Nanobody replacements against an Acinetobacter DarT domain

The target was a DarT domain-containing protein from Acinetobacter, possibly a single domain of the full protein. Its site was made of loops and neighboring helices, with a mix of nonpolar, polar and charged side chains. All structures and binding effects described here were computed, and none was measured.

Target sequence: MRFPQELLTGIWHTTSIERFNKILETGYILAEPDISDESRWGNSSGSMHYPYVRKLGGISLFDFRYFSPSKYSRQFSLSSWRYFVPVIEKWGTSIWIEIDYESLGNNFIPGNCLVKQWEHEKAWKHTIMPHIEAASMIPISTNLFKRVMISTSEYKKLKLYNF

Starting nanobody: DVQLVESGGGLVQPGGSLRLSCAASESLASISQVAWYRQGPGEQRELVAVISILGNTFYADSVKGRFTISRDNAKNMVYLLMSNLRPEDTAVYYCNRNGEDPWGQGTQVTVSS

Numbering is sequential along each chain and follows no antibody scheme. Replacements are always in the nanobody, and target residues are marked as such.

The first design was S32T/L54M. S32 in CDR1 lay against target D34, and L54 in CDR2 against target M137. Predicted binding was essentially unchanged, and the starting nanobody remained the running best. T32 also reached target G57 and M54 also reached target L56, but these conservative replacements brought no net benefit.

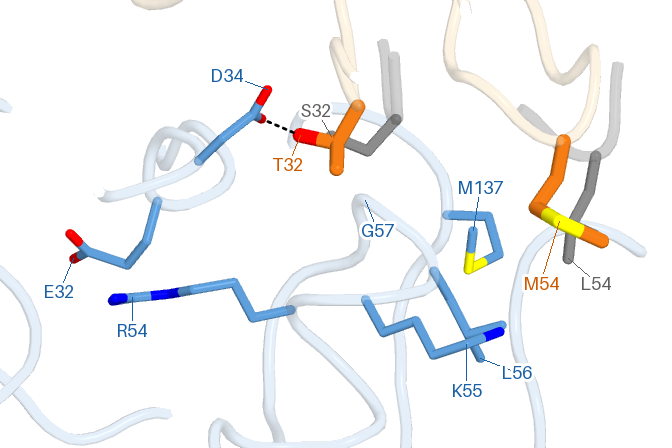
S32T/L54M near target D34, L56, G57 and M137, with old side chains gray, new ones orange and target residues blue. Dashes in these pictures mark polar contacts in a single prediction; the text follows the consensus of the predictions, so the two can differ.

S52N/N56Y altered CDR2, where S52 grazed target M137, and N56 hydrogen-bonded to target N107 and lay against both residues. The pair was predicted to improve binding and became the running best. N52 hydrogen-bonded to the backbone of target M137, while Y56 covered target N107 and M137 without the old bond. The longer amide and broad ring probably outweighed that loss. Elsewhere, L54 shifted from target M137 to target L56, and Q33 lost its bond to the backbone of target G57.

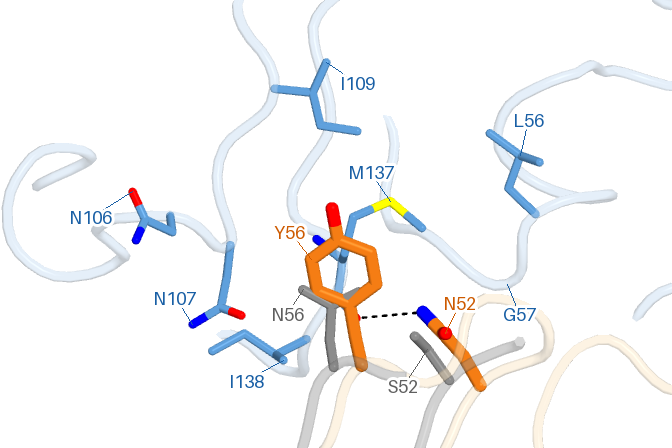
S52N/N56Y with target N107 and M137.

N52S/I53R replaced the asparagine bonded to target M137 and the isoleucine resting on target L56. The design was far inferior by the score, and no reliable pose emerged. Besides forfeiting the bond, it may have put a long positive side chain too near target R54 and K55.

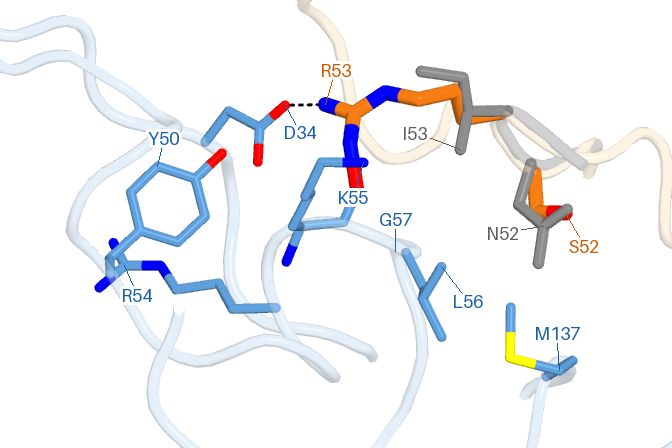
N52S/I53R with target R54, K55, L56 and M137.

S32Y/Q33Y changed two CDR1 residues with only light contacts, S32 to target D34 and R54 through G57, and Q33 to target A31 and G57. This was predicted to destabilize the complex severely. The nanobody could not be placed with confidence, perhaps because two adjacent rings needed more room than was available.

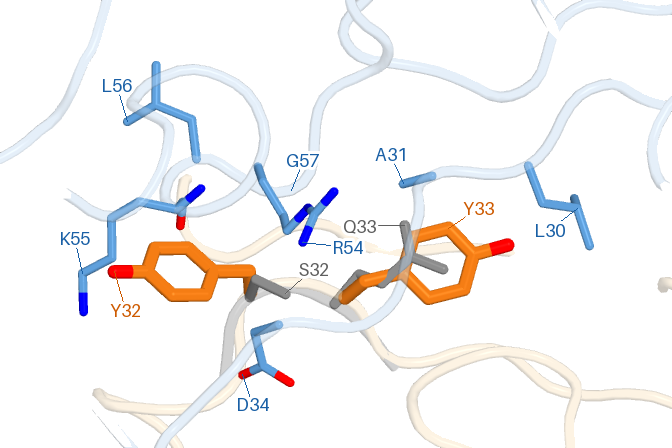
S32Y/Q33Y overlaid on the earlier pose, near target A31, D34 and G57.

In L54I/Y56N, the outgoing leucine touched target L56 and the tyrosine touched target N107 and M137. The modelled interaction got much weaker, and the pose became uncertain. Losing the ring while moving the branch point of residue 54 may have loosened CDR2 in two places.

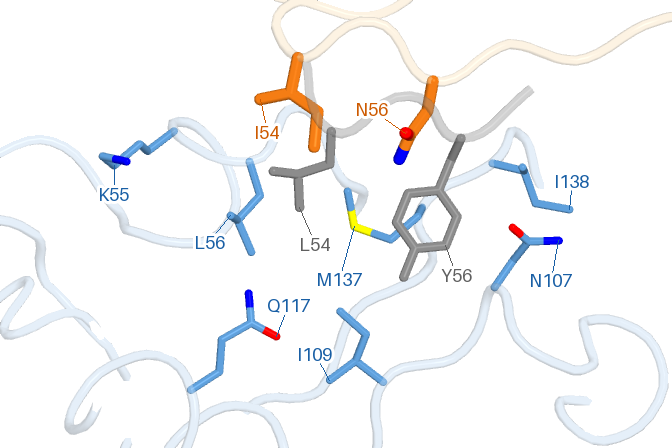
L54I/Y56N with target L56, N107 and M137.

N52A/F58W involved the bond from N52 to target M137 and the F58 ring, which sat against target Y28, I138 and P139. It was computed to be highly unfavorable and gave no dependable pose. Alanine has no side chain able to form that bond, and tryptophan may have been too large for the nonpolar patch.

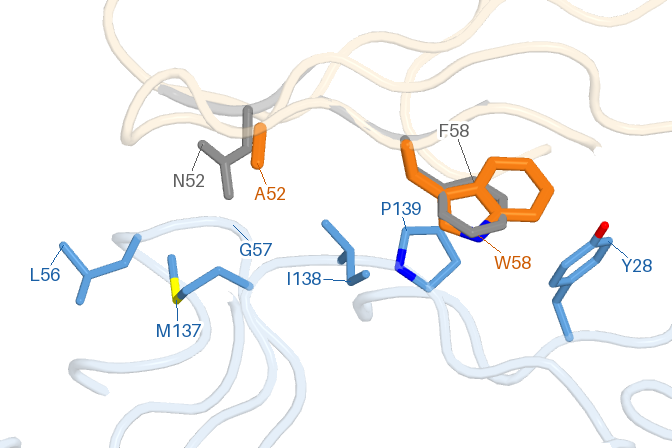
N52A/F58W overlaid on the earlier pose, near target Y28, M137, I138 and P139.

Y56T/F58R exchanged both CDR2 rings, one on target N107 and M137 and the other on target Y28, I138 and P139. The design was predicted to impair binding greatly, with no settled placement. A short threonine and a charged arginine were probably poor covers for this largely nonpolar surface.

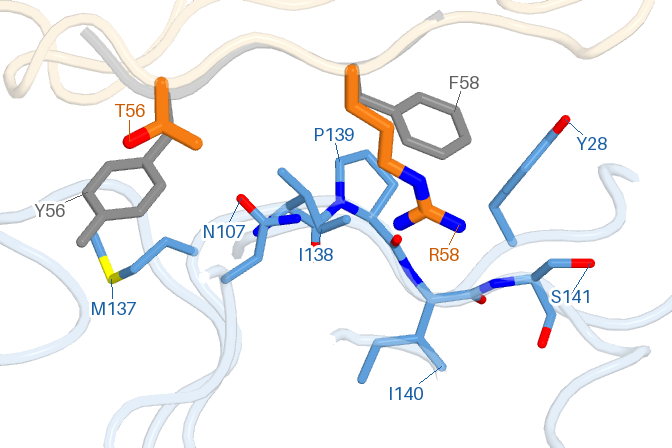
Y56T/F58R overlaid on the earlier pose, near target Y28, N107, M137 and P139.

Y56N/D101E paired the tyrosine on target N107 and M137 with a CDR3 aspartate that had no lasting target contact. It was inferior by the score. N56 regained its hydrogen bond to target N107 and touched target M137, as did L54, while E101 made no steady contact. This suggested that the ring was worth more than the bond, though E101 could have contributed.

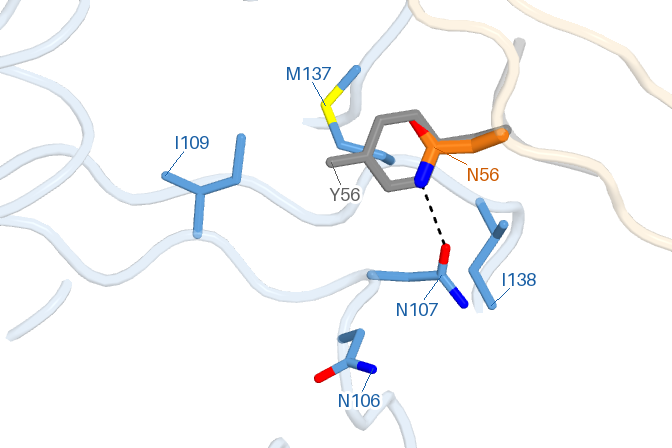
Y56N with target N107 and M137.

Y56W/N98A again changed the tyrosine on target N107 and M137, along with N98 in CDR3, which leaned on target P33. The modelled interaction weakened sharply and yielded no trustworthy pose. Tryptophan may have fitted poorly, or alanine may have been too short to reach the proline.

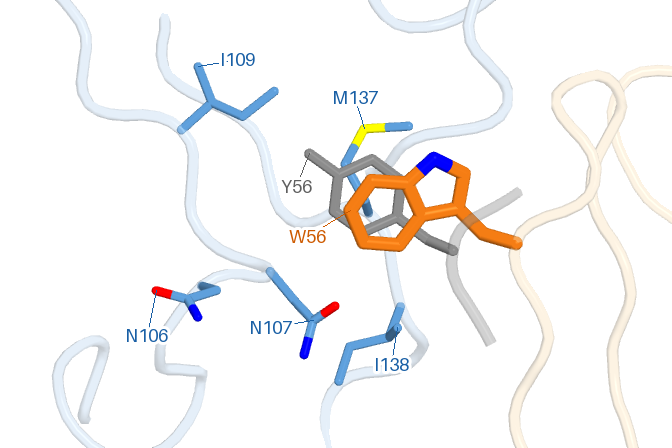
Y56W with target N107 and M137.

S32A/R97N replaced a serine that brushed target D34 and R54 through G57, and the CDR3 arginine that formed a salt bridge with target D34. It was computed to be strongly unfavorable, and its placement was unresolved. Neutral asparagine cannot form the bridge, a likely cause, although the serine hydroxyl was lost too.

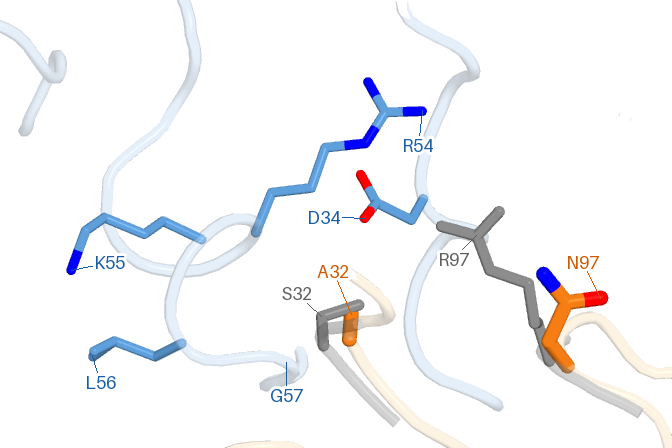
S32A/R97N with target D34, R54 and K55.

G99S/D101G changed two CDR3 residues, neither in steady contact with the target. The pair was predicted to stabilize the complex and was carried forward in the running best. S99 only skimmed target L30, and G101 still had no stable partner. The contacts did not explain the gain, which might have come from loop shape or the removal of a negative charge.

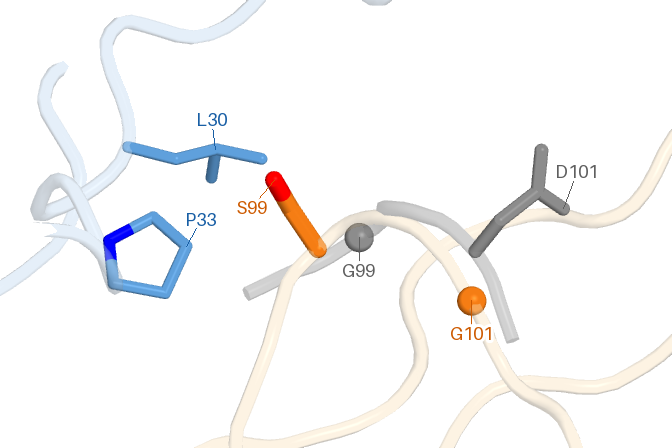
G99S/D101G with target L30 and P33.

I53K/Y56F acted on the isoleucine against target L56 and the tyrosine against target N107 and M137. It was predicted to impair binding. Both new side chains kept those partners, and Q33 came to rest on target A31. A charge beside the leucine or the missing tyrosine hydroxyl could have been responsible.

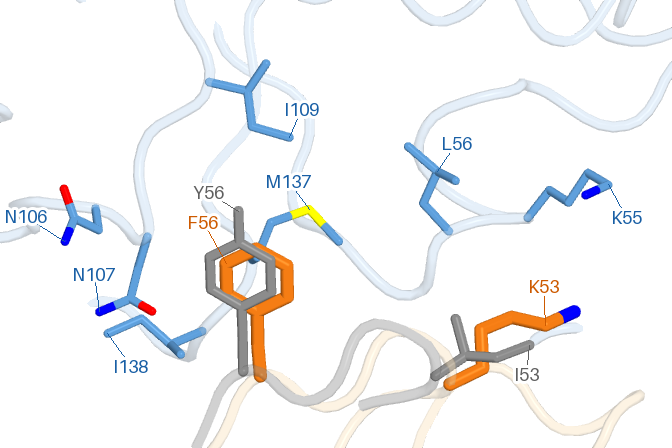
I53K/Y56F with target L56, N107 and M137.

For S32V/Y56F, the running best had S32 hydrogen-bonded to the backbone of target R54 and K55, and Y56 on target N107 and M137. The design scored as markedly inferior. V32 lay against target K55 and G57 without those bonds, F56 kept the ring contacts, and N52 gained a bond to the backbone of target L56. Since Y56F had cost less when paired with I53K, the loss of the serine hydroxyl probably mattered.

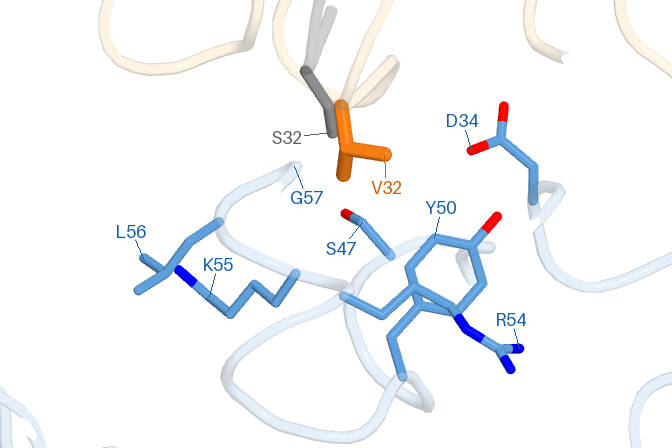
S32V with target R54, K55 and G57.

S30D/T57I replaced a CDR1 serine with no persistent contact and a CDR2 threonine that grazed target I138. It was computed to be favorable and became the running best. D30 lightly touched target D34, and I57 still only grazed target I138, but N52 added a hydrogen bond to the backbone of target L56. The benefit may have been indirect, through the positioning of the loops.

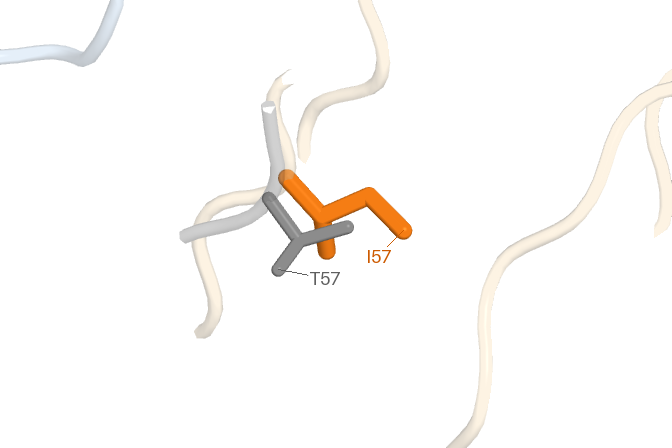
T57I, with no target residue near enough to be drawn.

S32R/Y56F changed a serine now hydrogen-bonded to target D34 through both side chain and backbone, and the tyrosine on target N107 and M137. It was predicted to destabilize the complex greatly. R32 formed a salt bridge with target D34 and touched target K55 and G57, and F56 kept its partners. However, Q33 lost a bond to the backbone of target A31, and I53 left target L56. The bulky arginine may have displaced its neighbors at a cost the bridge could not repay.

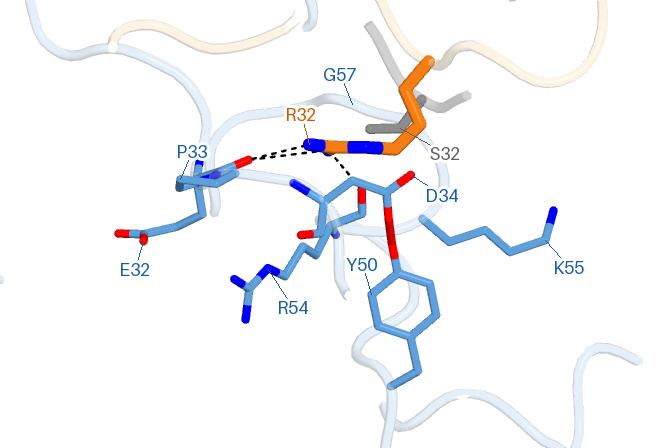
S32R with target D34, K55 and G57.

The best design overall carried S30D/S52N/N56Y/T57I/G99S/D101G. It was far superior to the start by the score, and its predicted interface was moderately confident.

Final nanobody: DVQLVESGGGLVQPGGSLRLSCAASESLADISQVAWYRQGPGEQRELVAVINILGYIFYADSVKGRFTISRDNAKNMVYLLMSNLRPEDTAVYYCNRNSEGPWGQGTQVTVSS

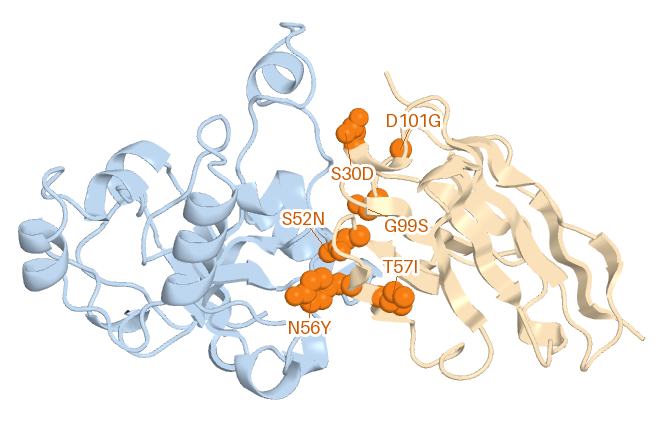
The final complex, with the target pale blue, the nanobody pale orange and side chains that differ from the start as orange spheres.

The predictions favored a nanobody whose CDR2 covered the target's nonpolar surface. Y56 lay on target N107 and M137, and F58 on target Y28, I138 and P139, supported by L47 and V50. The aliphatic I53 and L54 met target L56, while the N52 amide bonded to the backbone of target L56 and M137. Target D34 was best served by a small hydroxyl side chain at 32 and arginine at 97, with Q33 bonded to the backbone of target A31 and N98 on target P33.

The predictions disfavored bulky or nonpolar residues at 32, positive charge at 53, shortening N52, losing R97, and exchanging either ring at 56 or 58, even for another aromatic. Peripheral positions 30, 57, 99 and 101 offered room for predicted gains. All replacements were made in pairs, so the preference at any single position remains an inference.